The target was a Nocardia protein containing a resolvase/invertase-type recombinase catalytic domain. Its site comprised a strand, the loop following it and parts of neighbouring helices, and the binder was a helical minibinder of 68 residues.

Target sequence: MTRPYMAPRPLGSSLPKAVGYLRLELSGSAWEREELALLELAGQHRYDLVKTLRIGPQVWEPVSRLLIVVRRMGAEAVVTPTLDHVGAPEEVQRVCHLIVGSPGLILPRLNSFGGGR

Starting binder: DEYTKEEILDDAMDDMNPIPAFYKEGQAIYKKYKKLGKTEEVKKKYRKEMYKAVLKYLPEKYKKKLAQ

Predicted structure:
């Protein structure tokens, strides 16, 4: 009796990817706990959390850096603890879904045809 | 899979942001250049100085990537 592999997901498909996003000045000493919470949040929404960015106040254009990483990883969602971490969610929503832990929200990717239908 | 030097340093910085010594030095660099305005010329000087700070605290795995 042999098992060809141990896969937590169906063979032939992969979960869509997510990138975690934390602003360190908001997380403070909790940043490690919040990073773990983002892993759980992504899993609850059935995303593969491939990377979490921990952005400090020293970063010149934090959302621009996030979006470079989102595009490079092929991510379809960003996960973040609260909207305060992101600031202007539309910048993220133009590229991918935004999943917020508190309050529990999914802000879907914007598209040019979705608003009036 | 080819990474430019800047991509390696940006990835290293992502990992280094919570390190207290880098966090403090990075804030000082940011504040110094933010006062001068947010022009592309100032941003370029900011990036050069930030990369010097990254190299100062650079984790070993990124030193290996740069050496290749």
């Amino acid at each position: 009796m042999t098992r060809p592999y141990m896969a937590p997901r169906p063979l032939g498909s992969s979960l869509p990817k997510a990138v975690g996003y934390l602003r360190l000045e908001l997380s403070g000493s909790a940043w490690e706990r919040e990073e773990l919470a983002l892993l759980e949040l992504a899993g609850q929404h059935r995303y593969d959390l491939v990377k979490t960015l921990r952005i400090g106040p020293q970063v010149w254009e934090p959302v621009s850096r996030l979006l470079i990483v989102v595009r490079r990883m092929g991510a379809e969602a960003v996960v973040t603890p609260t909207l305060d971490h992101v600031g202007a969610p539309e910048e993220v929503q133009r590229v991918c879904h935004l999943i917020v832990g508190s309050p529990g929200l999914i802000l879907p990717r914007l598209n040019s045809f979705g608003g009036g239908r | 899979d080819e990474y430019t030097k800047e991509e390696i340093l940006d990835d290293a910085m992502d990992d280094m942001n919570p390190i207290p010594a880098f966090y403090k030095e990075g804030q000082a660099i940011y504040k110094k250049y933010k006062k001068l305005g947010k022009t592309e010329e100032v941003k370029k000087k900011y990036r050069k100085e930030m990369y010097k700070a990254v190299l100062k605290y650079l984790p070993e795995k990124y030193k290996k990537k740069l050496a290749q």

At the outset, the binder's first helix set D11, D14 and D15 against target arginines R54, R65 and R72. Its second and third helices met the target loop from P57 to E61. All structures and outcomes described here were computed, and however reasonable they seem, none was measured.

With N17I, Y23V and Y46M, the binder was predicted to bind the target far less avidly than the starting design. Binder N17 had hydrogen-bonded to target Q58 and the backbone of R54, binder Y23 had rested on target L24 and P57, and binder Y46 had bonded to the target backbone at Q58 and W60. The replacements lacked those polar groups, but the variant could not be placed reliably, and no single change could be blamed.

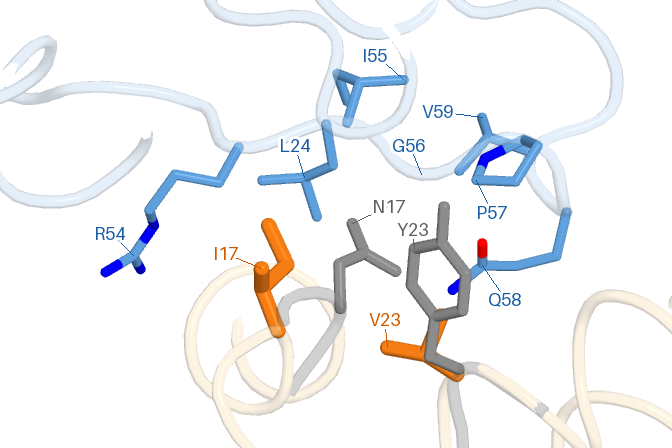
N17I and Y23V laid onto the earlier design's pose near target L24, R54, P57 and Q58, with old side chains gray, new ones orange and target residues blue. Dashes in these pictures mark polar contacts in a single prediction; some don't hold up in repeat predictions, and the text doesn't count them.

Judged against the starting design, the K38L variant had a looser predicted hold. Binder K38, in the loop between the second and third helices, had lain against target W60 and hydrogen-bonded to its backbone. Leucine kept only the packing, and binder Y33 and V42 lost contact with W60. The lysine's bond may have helped seat this corner of the binder.

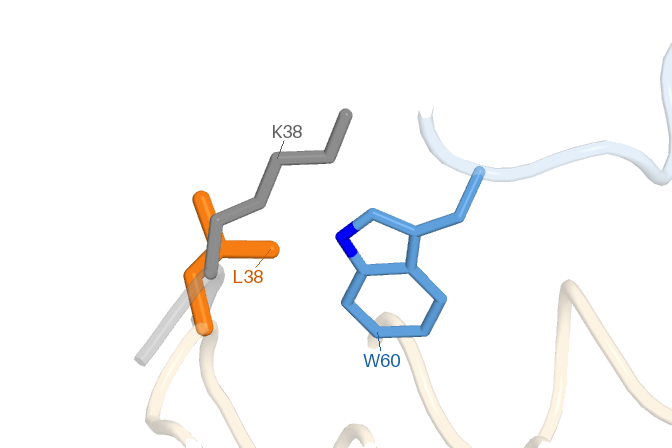
K38L beside target W60.

The predicted effect of P18A, Y30E and K38Q was a large reduction in target engagement. Binder P18, in the loop after the first helix, had nestled against target L24 and W31, while binder Y30 had covered target Q58, V59 and W60. The changes trimmed nonpolar surface and replaced the lysine at W60, but the model gave no dependable complex in which to separate their effects.

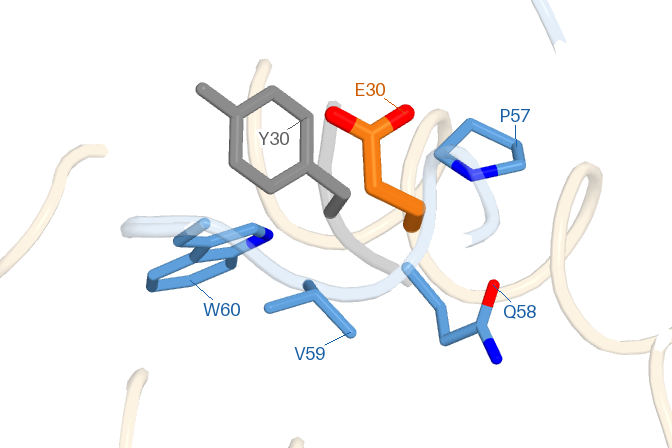
Y30E beside target P57, Q58, V59 and W60.

In the K34V variant, the modelled interaction was strengthened. Lysine at this position in the binder's second helix had only grazed target W60, whereas valine sat against it. A compact hydrocarbon side chain probably suited the indole ring better than a flexible, charged one did. This variant became the working design.

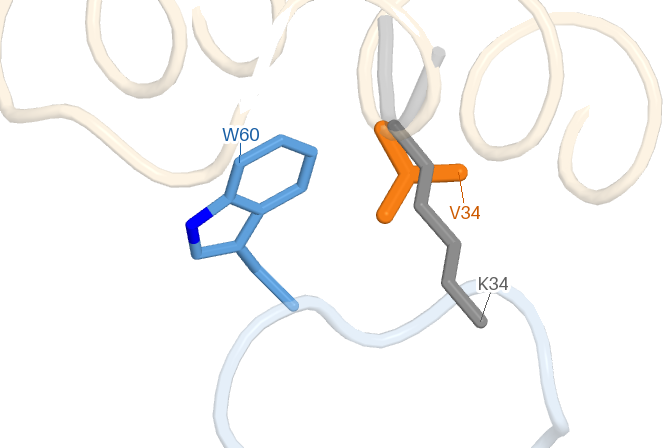
K34V beside target W60.

The D11E variant was expected to bind about as well as the working design. The longer acid kept its charge but gave up the salt bridges to target R65 and R72, while binder F22 gained contact with target Q58. Either the bridges contributed little, as is common for exposed ion pairs, or the new contact offset their loss. Aspartate was retained.

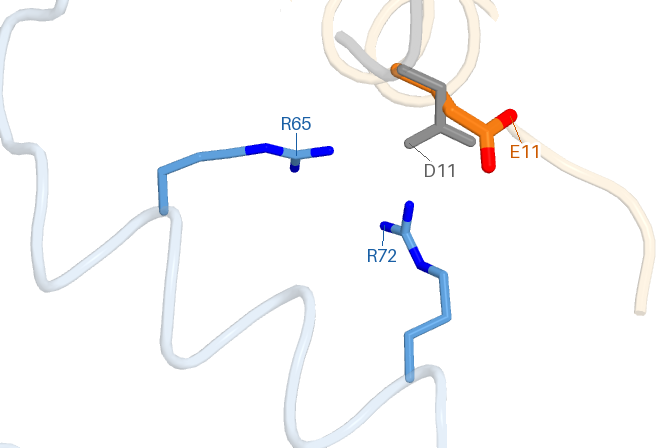
D11E beside target R65 and R72.

With G26V, the binder was predicted to bind much less avidly. Glycine in the second helix had scarcely met target Q58, and valine pressed against it, as did binder M13 and Y46. However, binder Y30 left target V59, and binder Y33 and K38 lost their packing and backbone hydrogen bond, respectively, at target W60. The added bulk seems to have shifted the fit around the target loop.

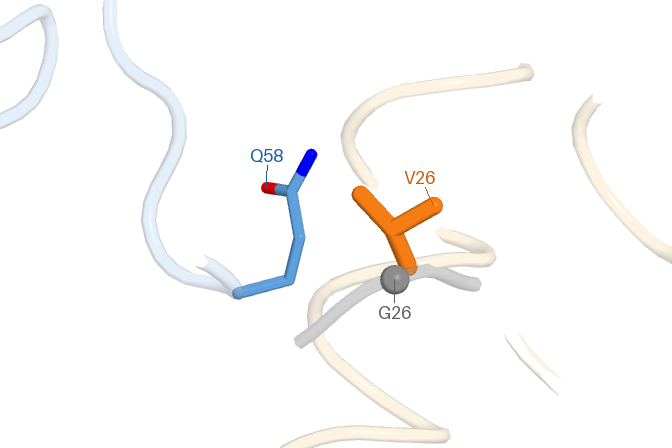
G26V beside target Q58.

Against the working design, the variant bearing E7Q, D11Q and Y46I had a looser computed hold. Binder position 7 remained marginal to target R72, but neutral Q11 made no lasting contact, and binder D14 switched its salt bridge from target R65 to R54. In the third helix, I46 still touched target W60 but could not supply tyrosine's hydrogen bonds to the target backbone. Losses in either region could have contributed.

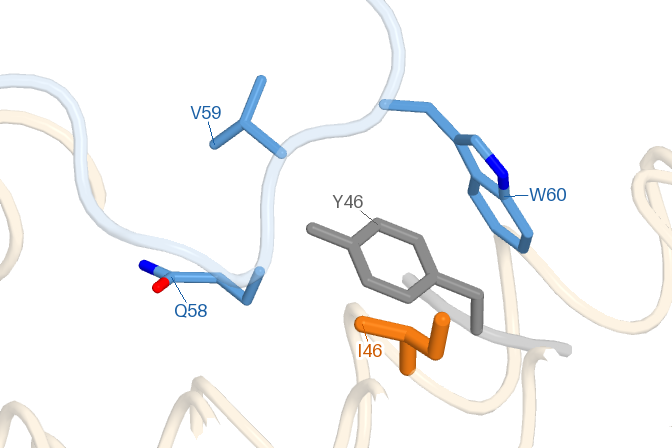
Y46I beside target Q58, V59 and W60.

Together, Y3Q, Y30I and V42P improved predicted target engagement. Binder position 3 stayed peripheral to target R72, I30 kept contact with target Q58 and W60 but not V59, and P42 drew away from W60. Elsewhere, binder M13 and F22 closed on target Q58, and binder N17 added a backbone hydrogen bond to it. The benefit may have come from this snugger fit, although no one change could be credited. All three joined K34V in the working design.

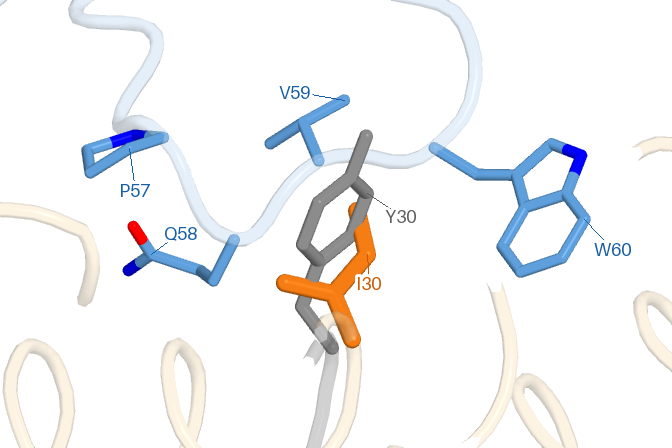
Y30I beside target P57, Q58, V59 and W60.

In the P18Q variant, the modelled interaction was greatly weakened. Glutamine lost proline's contact with target L24 and only brushed W31. Binder N17 picked up L24 but lost its backbone bond to target Q58, and binder M13 left Q58 and V59. Proline probably both filled a nonpolar patch and stiffened the binder loop that positioned its neighbours.

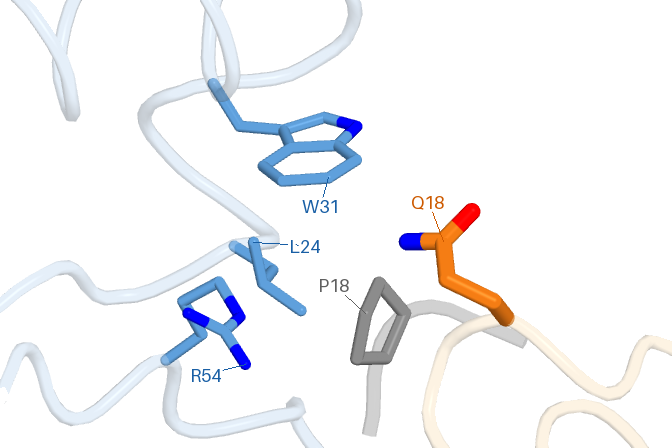
P18Q beside target L24, W31 and R54.

The Y46Q variant was likely, by prediction, to bind far less avidly than the working design. Glutamine still bonded to the backbone of target Q58 and both touched and hydrogen-bonded to W60, though no longer to its backbone. Binder F22's contact and N17's backbone bond with Q58 also disappeared. Hydrogen bonding alone thus appeared insufficient, and tyrosine's rigid ring may have been needed to place the bonds and support the surrounding fit.

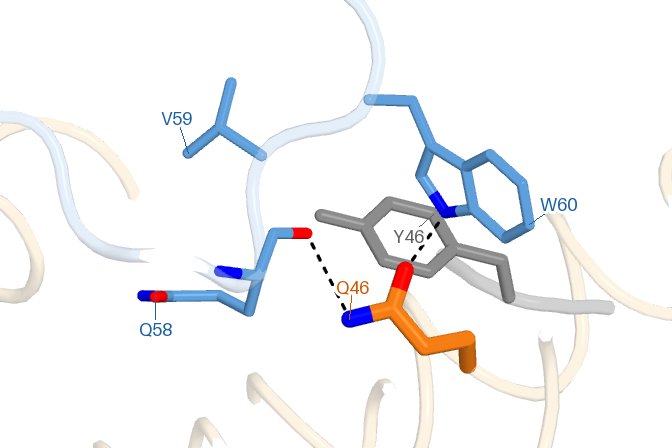
Y46Q beside target Q58, V59 and W60.

With D11Q, N17S and P18W, the binder was expected to bind far more weakly, and its position on the target became uncertain. The changes removed an acid facing target R65 and R72, shortened the side chain lying between target R54 and Q58, and put a large ring where proline had fitted against target L24 and W31. Their separate costs were unresolved.

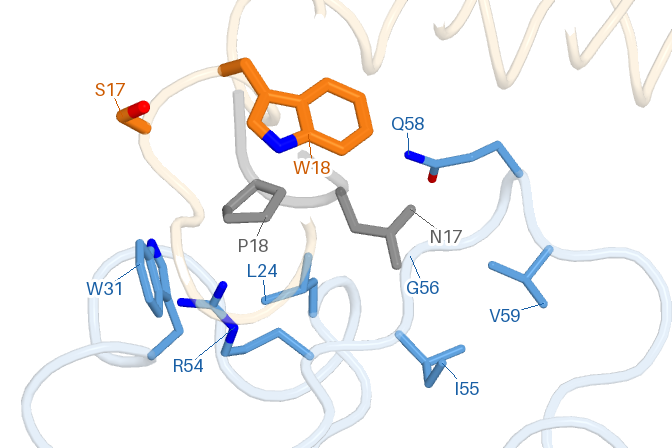
N17S and P18W laid onto the earlier design's pose near target L24, W31, R54 and Q58.

Compared with the working design, the F22S, K43F and M50A variant had a much looser predicted hold. Binder F22 and M50 had both leaned on target Q58, and binder K43 had lain along target W60 while pairing with E61. Stripping bulk from around Q58 was a plausible cause, but no trustworthy arrangement emerged, and the phenylalanine could also have interfered.

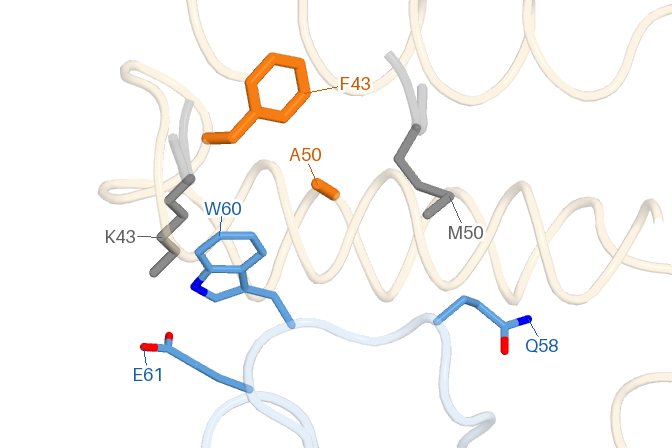
K43F and M50A laid onto the earlier design's pose near target Q58, W60 and E61.

The change K43Q left predicted target engagement comparable to that of the working design. Glutamine at this third-helix position stayed against target W60 but lost the salt bridge to target E61, which suggested that the ion pair added little. Lysine remained in the working design.

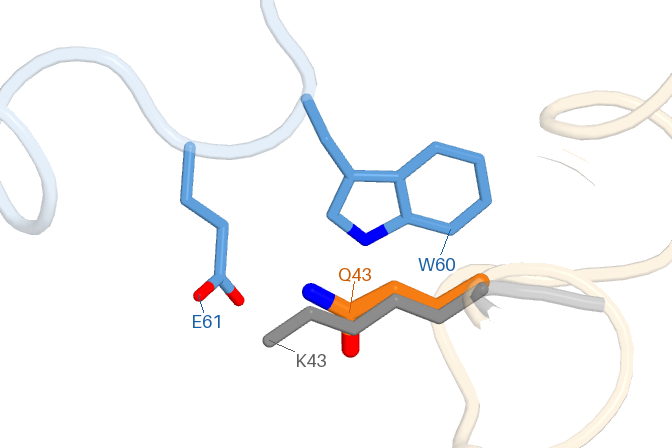
K43Q beside target W60 and E61.

In the I30Y, K38E and Y46I variant, the computed interaction was sharply weakened. The restored binder Y30 reached target P57 as well as Q58 and W60. Binder E38 hydrogen-bonded to W60, but the bond to its backbone was gone, as were those that Y46 had made to the target backbone. These losses fitted earlier results at positions 38 and 46, though the contribution of each change was unknown.

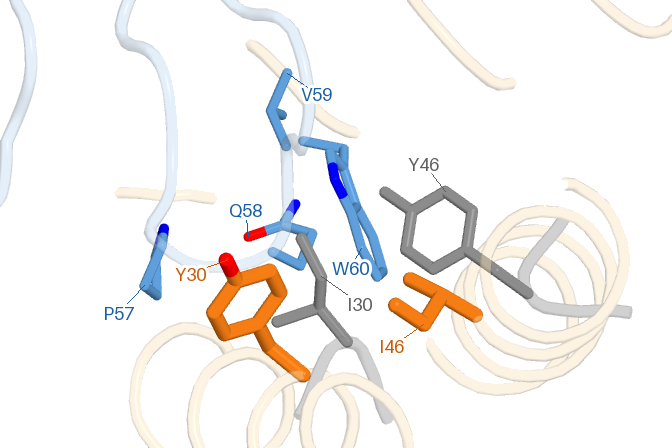
I30Y and Y46I beside target P57, Q58, V59 and W60.

The D10R, Y23L and G37M variant was expected to bind much less avidly than the working design. Binder D10 and G37 had been at the fringes of target R65 and W60, respectively, while binder Y23 had spanned target L24 and P57. Charge repulsion, loss of the aromatic ring or strain in the binder's loop might each have mattered, but the modelled complex was too uncertain to tell.

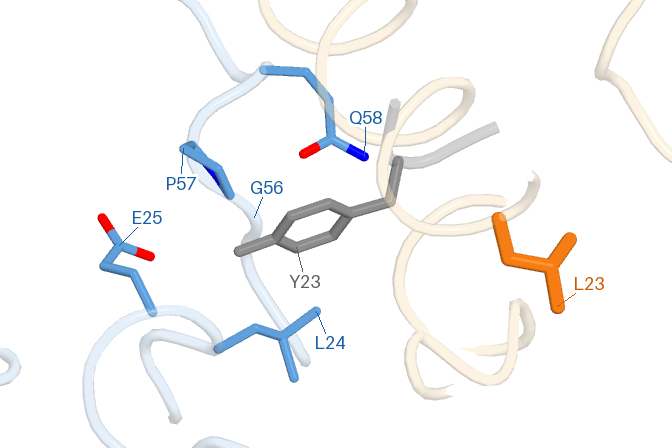
Y23L laid onto the earlier design's pose near target L24, P57 and Q58.

With I30L, the binder was predicted to bind less avidly. Leucine met target Q58 and W60 just as isoleucine had, but binder M13 lost its contact with Q58. The contacts offered little further explanation, and the isomers' different branching may have altered the fit.

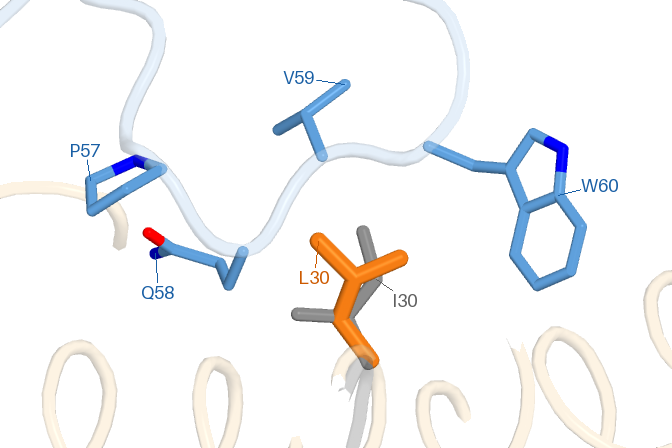
I30L beside target P57, Q58, V59 and W60.

Judged against the working design, the G26Q variant had a far looser modelled hold and no well-defined placement. Glycine had left room beside target Q58. Since nonpolar valine and polar glutamine both fared badly here, lack of space was the likeliest reason.

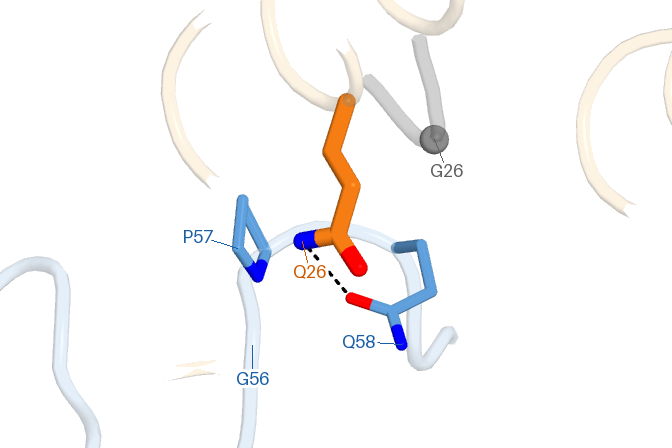
G26Q beside target G56, P57 and Q58.

The best design overall carried Y3Q, Y30I, K34V and V42P. It was predicted to bind more strongly than the starting design, and its interface was modelled with confidence.

Final binder: DEQTKEEILDDAMDDMNPIPAFYKEGQAIIKKYVKLGKTEEPKKKYRKEMYKAVLKYLPEKYKKKLAQ

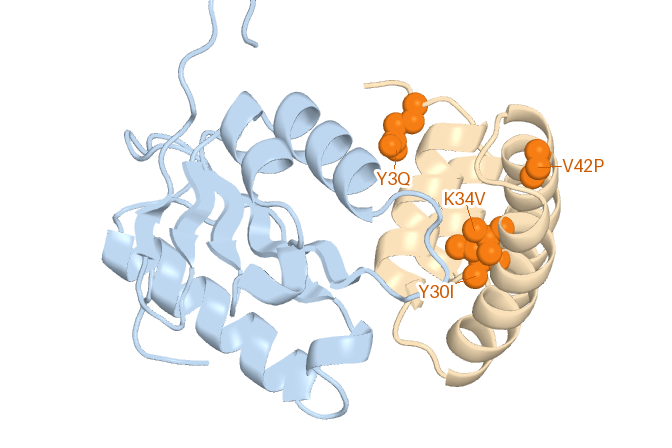
The whole final complex, with the target pale blue, the binder pale orange and the side chains that differ from the start shown as orange spheres.

Taken together, the predictions favored a binder that enclosed target Q58 and W60 and hydrogen-bonded to the backbone of their loop. At W60, they favored a compact nonpolar residue at binder position 34, a lysine able to reach the backbone at 38, and isoleucine over leucine at 30. Binder position 46 was best served by tyrosine, with both a ring and a hydroxyl. Around Q58, they favored glycine at binder position 26, and the best design also had hydrogen-bonding N17 and the nonpolar M13, F22 and M50, none of which was tested alone. The nonpolar patch at target L24 and W31 was best met by binder P18, with Y23 alongside on L24 and P57.

Acids on the binder's first helix complemented the target's arginines, but the salt bridges of binder D11 and K43 could each be lost at little predicted cost. The changes to avoid were those that crowded position 26, replaced the proline at 18 or gave up hydrogen bonds to the backbone of the target loop.